Designing a Minibinder Against an Actinomycete EVE Domain

A tryptophan sits in a loop of our target, an EVE domain-containing protein from Actinomycetes. The site around it mixes polar side chains with valines and proline, and facing it is a helical minibinder of 83 residues. Every structure and binding effect that follows is computed, and none has been measured.

The target: MRYWLYKNNRAVGGPSGYWGDWYDGVFSQNKTVEWGGHHSTRSREVAAKLNEDVSVGDVVVAYQTDENAVVGFARITRITGGVDDRRLHLKPLHYLAQPFEIHKHKKGTPLENSPAVNGPVMLRELTKEQMATLVDLAGAPTSVIRGK

The starting binder: MSEEEKRRLVEELKEKIIEFLLKEIPPDEDVTPEFLKFDIWIMVGSEGDYTPEEIRELAEALVEIQEEILEEYRRKREELKKQ

This is the structural model for those sequences.
Amino acid sequence: MRYWLYKNNRAVGGPSGYWGDWYDGVFSQNKTVEWGGHHSTRSREVAAKLNEDVSVGDVVVAYQTDENAVVGFARITRITGGVDDRRLHLKPLHYLAQPFEIHKHKKGTPLENSPAVNGPVMLRELTKEQMATLVDLAGAPTSVIRGK
Amino acid sequence: MSEEEKRRLVEELKEKIIEFLLKEIPPDEDVTPEFLKFDIWIMVGSEGDYTPEEIRELAEALVEIQEEILEEYRRKREELKKQ
Repeated sequence: MRYWLYKNNRAVGGPSGYWGDWYDGVFSQNKTVEWGGHHSTRSREVAAKLNEDVSVGDVVVAYQTDENAVVGFARITRITGGVDDRRLHLKPLHYLAQPFEIHKHKKGTPLENSPAVNGPVMLRELTKEQMATLVDLAGAPTSVIRGK
Repeated sequence: MSEEEKRRLVEELKEKIIEFLLKEIPPDEDVTPEFLKFDIWIMVGSEGDYTPEEIRELAEALVEIQEEILEEYRRKREELKKQ
């Protein structure tokens, strides 16, 4: 099981659901939804990770960049499509009552130097230690670490 | 944030977004203004402890100069192809 910091922004709309609002796209849905995948990425790194590393059962940490905060957690329950055309199916696990301002709280923790937290790449892996730290600081249920 | 600080941060972030594009976008693909706008917002919201208001101010300023950013990126991309 891997953990992915997955970034989005409301100010830029798009047709694929990669572009915009985590709440409207995923967490307001009381069911698994098709949201994310290759259709909204031009990054070599992200495209390769979607082909090679992202797997069913992995957990997505939903980052809303226009709020500079983590807003929720979702599980990848299905991947459809082929090479370079994959689409993710996300089951909402937990939507935070208070967004977690990760940059405000990262100093002195395993999050401080995370390549996922720091930098412009929209999809990067968190270590298990980083995920556990994030869940604790955000006040999220520890069940999300187990994909539940 | 002061106008002087904003100008400094915009210039710094412009350099960072160009570096990202050179590293991450395949050189045979063009970068459209729409995709650059998305990458700007992702980067600004990832690069520091900014408030949502500050993120909007910085990202909108970078979008206002996005043609300058694209021009500089394309020029540097072509220079790298010749190496």

The binder's second helix lies against that tryptophan, target Trp19, while its first helix and loops cover neighbouring ground. Each step mutates the current lead, initially the starting binder, and is compared with it. Mutations always belong to the binder.

Step 1. What happens if we combine Val31Trp, Ile42Tyr and Ile55Ser? Prediction: the variant scores far below the current lead. No reliable bound structure emerges, so we can examine only the old contacts. Ile42, in the second helix, fits against target Lys7, Asn8 and Pro120, where tyrosine may be too bulky. Val31 grazes target Arg42 and Ile55 rests on target Asn68, so the blame could be shared.

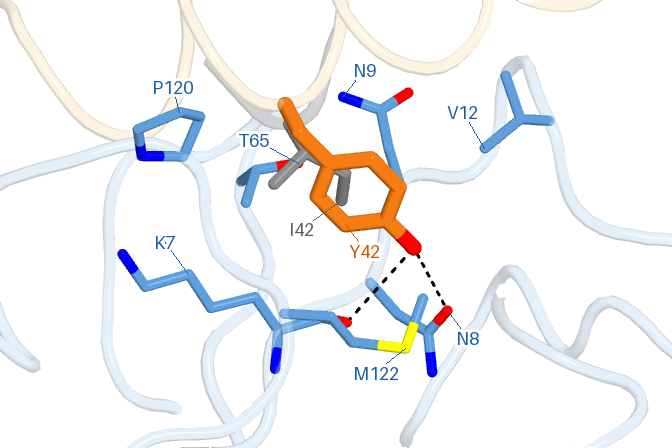
Ile42Tyr near target Lys7, Asn8 and Pro120, with the old side chain gray, the new one orange and target residues blue. Each close-up shows one of several predicted models, with close polar atoms joined by dashes; the text follows the consensus of the predictions, so the two can differ.

Step 2. How does the binder respond to Phe20Leu, Glu24Lys and Gly48Leu? Prediction: affinity is expected to decrease sharply. Again the complex cannot be modelled with confidence. In the first helix, Phe20 covers target Pro120 and Val121, while Glu24 hydrogen-bonds to target Ser43 and the adjoining backbone. Gly48 bonds through its backbone to target Asn68. Shrinking a ring, reversing a charge and crowding a loop are all plausible causes.

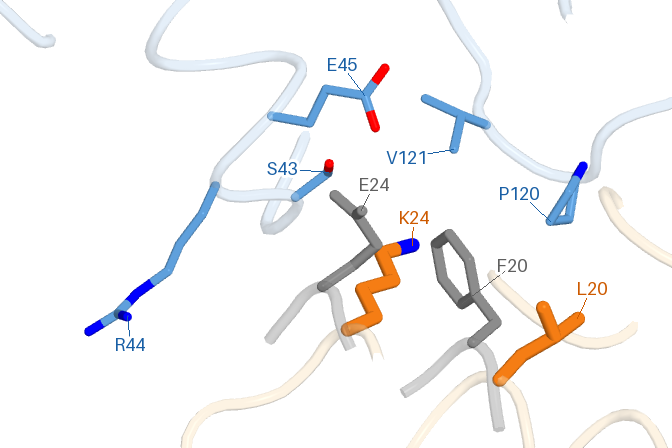
Glu24Lys and Phe20Leu beside target Ser43, Arg44, Glu45, Pro120 and Val121.

Step 3. Suppose we introduce Phe20Tyr and Glu34Trp? Prediction: this design is modelled to bind more weakly. Tyr20 keeps the phenylalanine's partners. Trp34, in the second helix, trades target Trp19 for Gly14 and His39, and binder Phe35 and Phe38 also lose Trp19. The large new ring may be displacing its neighbours from the target's tryptophan.

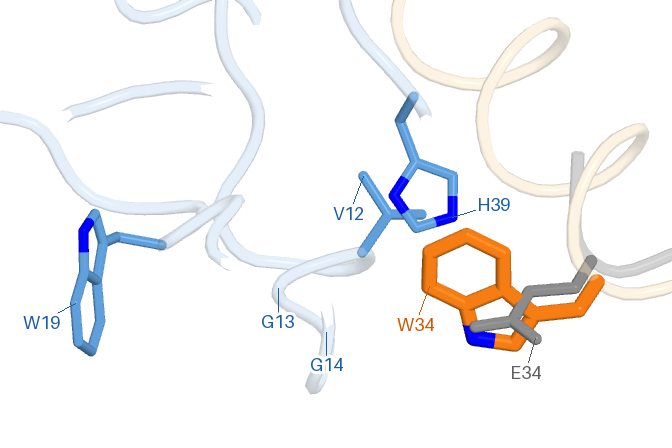
Glu34Trp among target Gly14, Trp19 and His39.

Step 4. What do Lys37Asp and Phe38Asn do to the second helix? Prediction: the pair is deleterious. Lys37 lies along target Val12, which aspartate only brushes. Phe38 spans target Val12, Trp19 and Met122, but asparagine retains just Val12. Both replacements are shorter, and probably leave this patch underfilled.

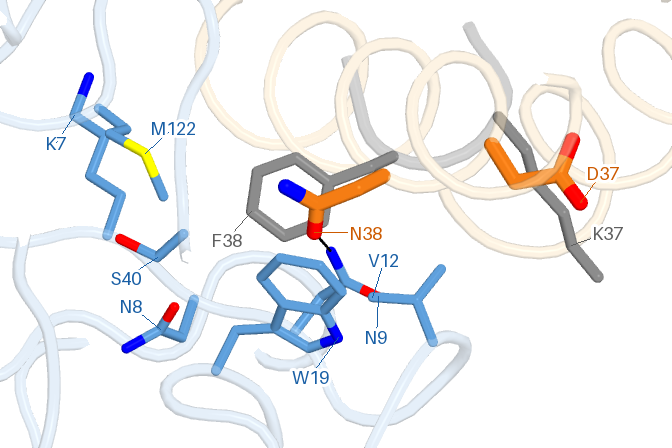
Phe38Asn and Lys37Asp facing target Val12, Trp19 and Met122.

Step 5. And the loop mutations Asp30Tyr and Asp49Met? Prediction: the variant comes out behind. Asp30 makes a backbone hydrogen bond to target Arg42, and Asp49 nestles against target His103 and Lys104. Neither replacement holds a lasting contact, and binder Ser46 loses its bond to His103. Both aspartates sit near basic side chains, so their negative charge may be useful.

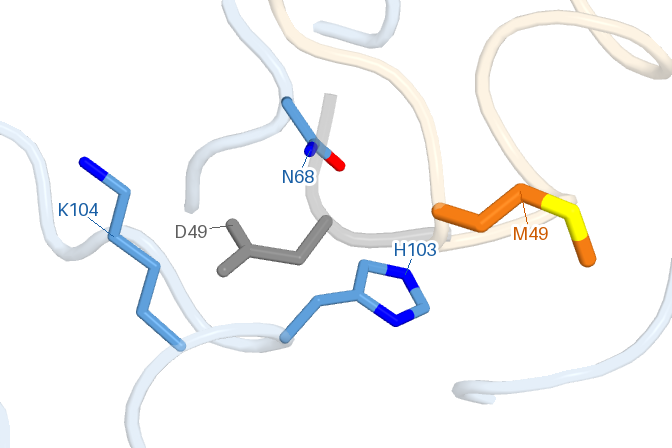
Asp49Met near target Asn68, His103 and Lys104.

Step 6. Where do Glu34Asp, Glu47Tyr and Ile55Thr leave us? Prediction: they score below the current lead. The shorter Asp34 no longer reaches target Trp19. Tyr47, like the glutamate it replaces, only skims the area around target His103 and Pro120. Thr55, in the third helix, swaps nonpolar contact with target Asn68 for a hydrogen bond. Exposed polar groups already bond to water, so that exchange may buy little.

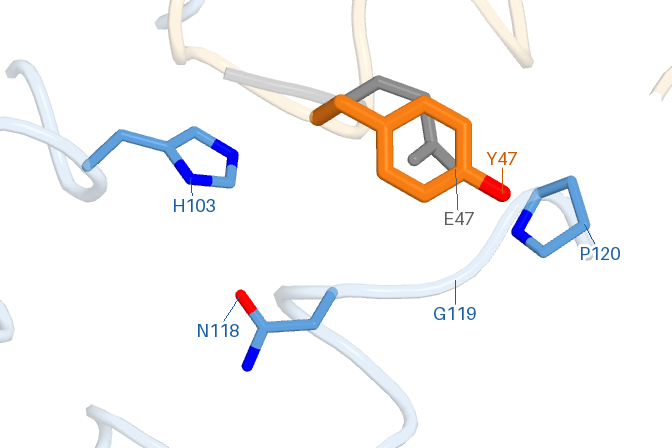
Glu47Tyr beside target His103, Asn118 and Pro120.

Step 7. What should we expect from Lys23Arg, Ile42Arg and Asp49Ser? Prediction: much weaker binding is computed. Position 23 no longer sits near the like charge of target Arg124, but Ser49 gives up target His103 and Lys104. Binder Arg42 hydrogen-bonds to the backbone of target Pro120, yet also lies against target Lys7. A positive charge there is plausibly a poor substitute for compact, nonpolar isoleucine.

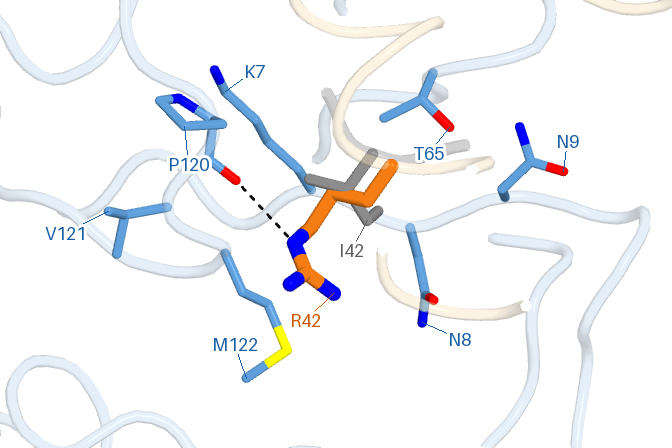
Ile42Arg amid target Lys7, Pro120 and Met122.

Step 8. How does the loop after the second helix take Gly48Ala, Asp49Pro and Tyr50Asn? Prediction: the design falls far behind. Asn50 preserves a backbone hydrogen bond to target Asn68, but Ala48 loses its own. Pro49 makes only glancing contact with target His103, and Ser46 loses its bond to that residue. Proline restricts the backbone and may reshape the turn.

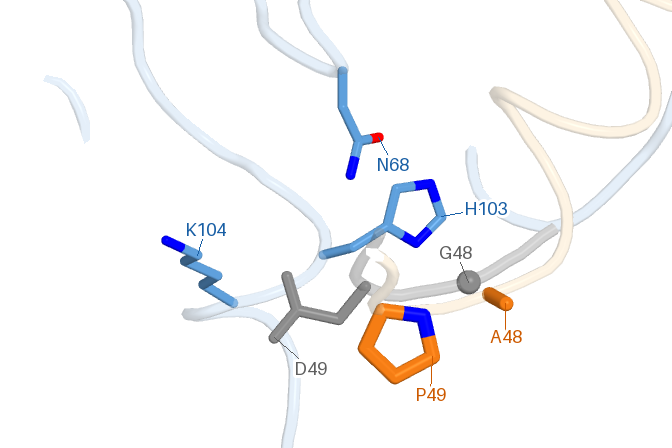
Asp49Pro and Gly48Ala near target Asn68, His103 and Lys104.

Step 9. What about Asp49Asn with Ile55Arg? Prediction: the combination is strongly deleterious. Arg55 both touches and hydrogen-bonds to target Asn68. Asn49, nearly aspartate's shape without its charge, slips away from target His103 and Lys104, again hinting that the charge matters. Binder Glu34 and Phe35 also lose target Trp19, a distant effect that the local contacts do not explain.

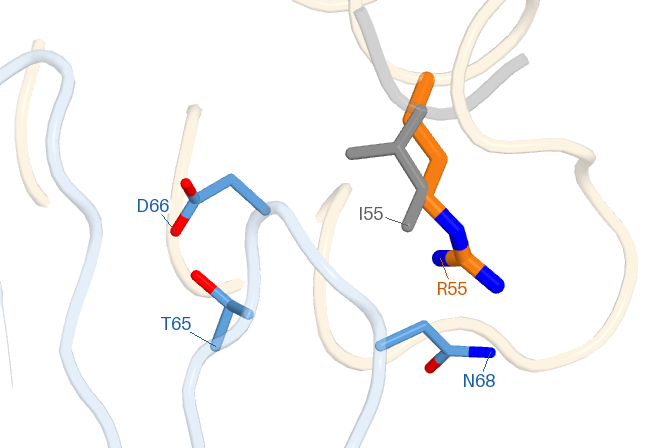
Ile55Arg alongside target Thr65, Asp66 and Asn68.

Step 10. What follows from Val31Ile and Phe38His? Prediction: the design is modelled to bind much more tightly, and becomes the current lead with both mutations. Ile31, in a loop, has no persistent target contact, where valine grazed target Arg42. His38 gives up target Val12 and Met122 but stays against Trp19, and adds hydrogen bonds to Asn9 and Trp19. A flat ring with polar nitrogens seems well suited here, although Ile31 could contribute indirectly.

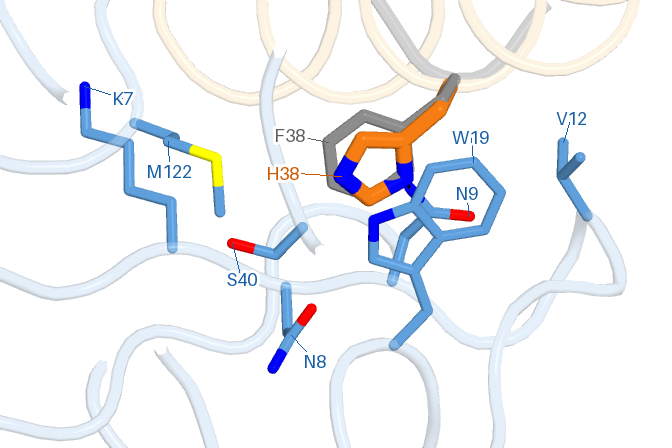
Phe38His among target Asn9, Val12, Trp19 and Met122.

Step 11. Now what if we make Pro27Thr and His38Val? Prediction: expected affinity decreases steeply. Loop position 27 remains at the fringe of target Arg44. Val38 touches target Val12 but loses Asn9 and Trp19, and binder Glu34 leaves Trp19 too. Valine is short and has no side-chain hydrogen-bonding group, making it the likelier culprit.

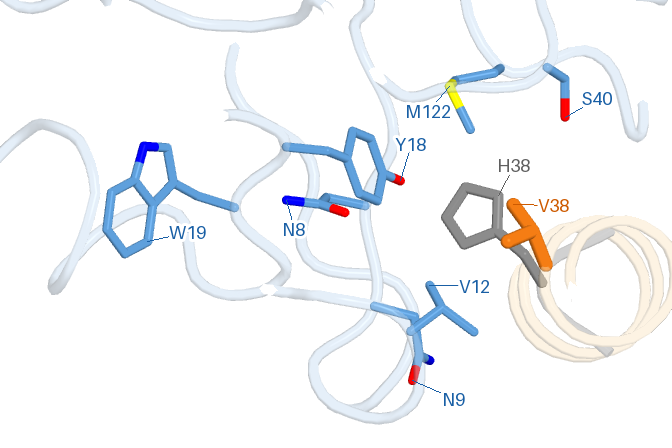
His38Val near target Asn9, Val12 and Trp19.

Step 12. How do Phe20Leu, Lys37Glu and Gly45Val fare together? Prediction: they score far below the current lead, with no trustworthy bound arrangement. Gly45 brings the second helix close enough for a backbone hydrogen bond to target Tyr63, so a branched side chain might collide. But the contacts of Phe20 with target Pro120 and Val121, and of Lys37 with target Val12, are also at stake.

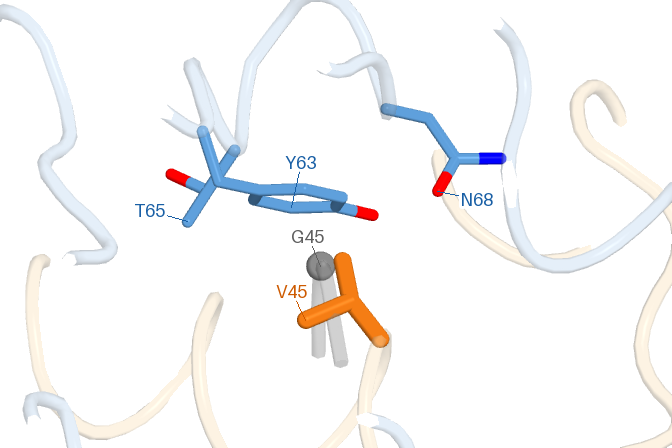
Gly45Val facing target Tyr63, Thr65 and Asn68.

Step 13. What is the effect of Glu34Ala, Phe35Leu and Asp49Trp? Prediction: the variant is computed to bind far more weakly. Ala34 leaves target Trp19, and Trp49 finds no stable partner. Phe35 touches target Trp19, Thr41 and Arg42, whereas leucine meets only Ser40. His38, though unchanged, loses its hydrogen bonds, suggesting that the residues around Trp19 help position one another.

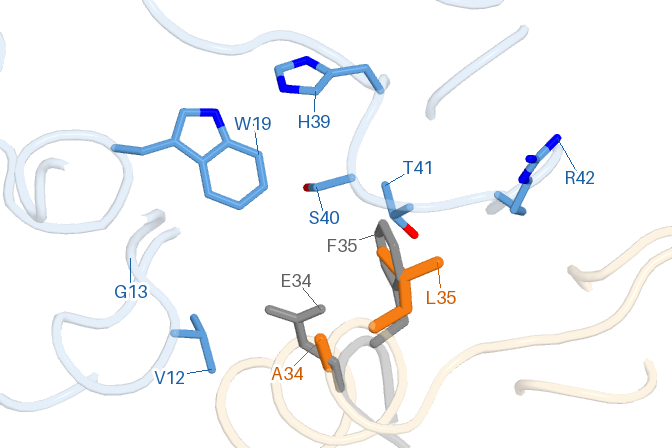
Phe35Leu and Glu34Ala near target Trp19, Ser40, Thr41 and Arg42.

Step 14. Consider Glu24Gln, Glu34Asp and His38Gln: what changes? Prediction: the set is about neutral, and the current lead stays. Gln24 keeps the bond to target Ser43 and replaces a like-charge encounter with target Glu45 by a hydrogen bond. Asp34 loses target Trp19, while Gln38 exchanges histidine's contacts for target Met122. Gains and losses may cancel, or glutamine, longer than asparagine or valine, may fill position 38 adequately. Either way, histidine's hydrogen bonds are not indispensable.

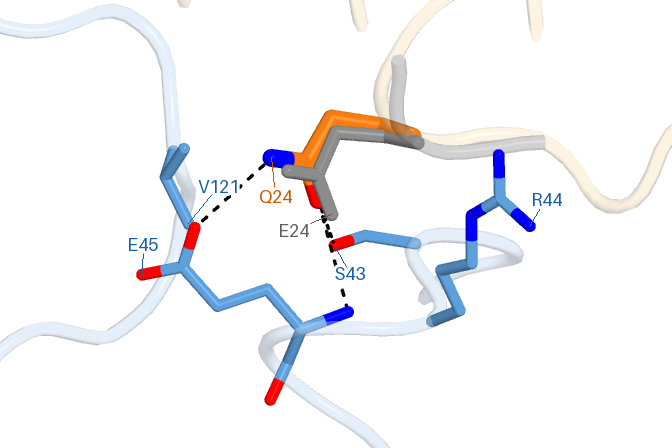
Glu24Gln beside target Ser43, Arg44 and Glu45.

Step 15. What do we get from Phe35Tyr, Gly48Ser and Tyr73Phe? Prediction: the design comes out ahead, and all three mutations pass into the current lead. Tyr35 keeps the old ring's partners, adds target His39 and Ser40, and hydrogen-bonds to the His39 backbone. Ser48 retains the backbone bond to target Asn68, and position 73, in the third helix, stays off the interface. Binder Ile42 also gains target Thr65. Tyrosine's added hydroxyl is the most evident explanation, though it is not tested alone.

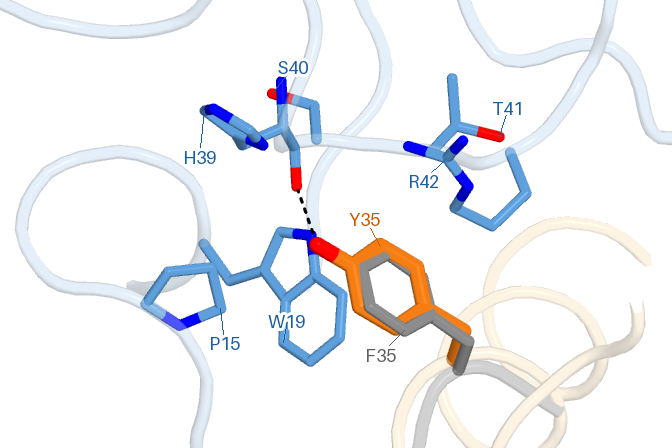
Phe35Tyr among target Trp19, His39, Ser40, Thr41 and Arg42.

Step 16. What happens with Tyr35Asp and Met43Gln? Prediction: computed affinity decreases. Asp35 forms a salt bridge with target Arg42 but abandons Trp19 and the stretch from His39 to Thr41. Gln43 still touches target Pro120, as methionine does, while Ser46 loses its bond to target His103. An exposed ion pair apparently cannot replace the ring's broad coverage.

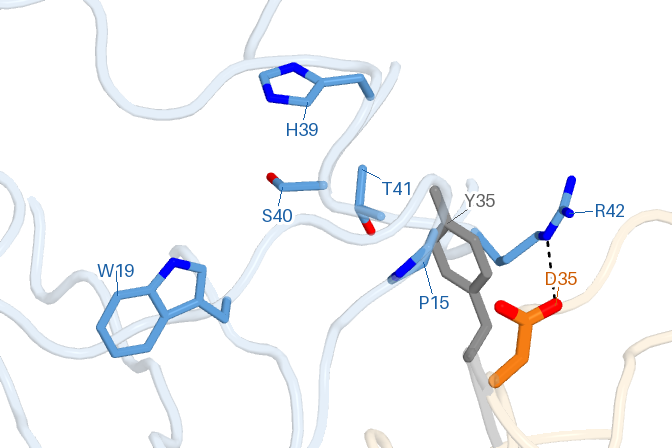
Tyr35Asp near target Trp19, His39 and Arg42.

Step 17. And if we pair Ile25Lys with Asp49Thr? Prediction: the result scores far below the current lead. Loop residue 25 still lies against target Arg42, but now brings a positive charge to it. Thr49 loses target His103 and Lys104, and binder Tyr35 withdraws from target His39 and Thr41. Both mutations make the binder more positive beside basic residues, which probably hurts.

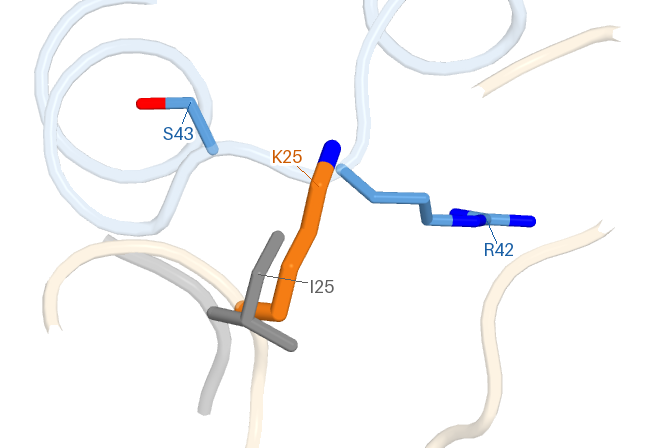
Ile25Lys next to target Arg42 and Ser43.

The best design overall comes from step 15 and carries Val31Ile, Phe35Tyr, Phe38His, Gly48Ser and Tyr73Phe. It scores far above the starting binder, and its interface is modelled with confidence.

Its sequence: MSEEEKRRLVEELKEKIIEFLLKEIPPDEDITPEYLKHDIWIMVGSESDYTPEEIRELAEALVEIQEEILEEFRRKREELKKQ

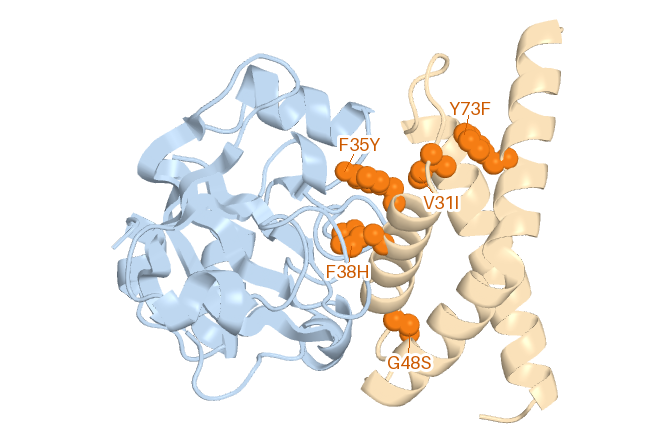
The final complex, with the target pale blue, the binder pale orange and side chains that differ from the start as orange spheres.

So what does this target want? Since mutations always come in groups, each preference is an inference. The predictions favor a second helix that presents polar rings to target Trp19: tyrosine at 35, reaching the His39 backbone, and histidine at 38, bonding to Asn9. Along that helix they favor compact Ile42 beside target Lys7 and tiny Gly45 at Tyr63. Binder Trp41, against target Asn9, Ala11, Val12 and Asp66, and Ser46, bonded to Lys7, also carry the modelled interface but are never varied.

At the flanks, the predictions favor Phe20 over target Pro120 and Val121, glutamate or glutamine at 24 for Ser43, and Asp49 beside His103 and Lys104. Near target Asn68, they favor glycine or serine at 48 and isoleucine at 55. They disfavor shortened side chains at 35 and 38, bulk at 42 and 45, positive charge beside target Lys7 or Arg42, and every tested replacement of Asp49. New polar bonds look most useful when the surrounding close fit survives.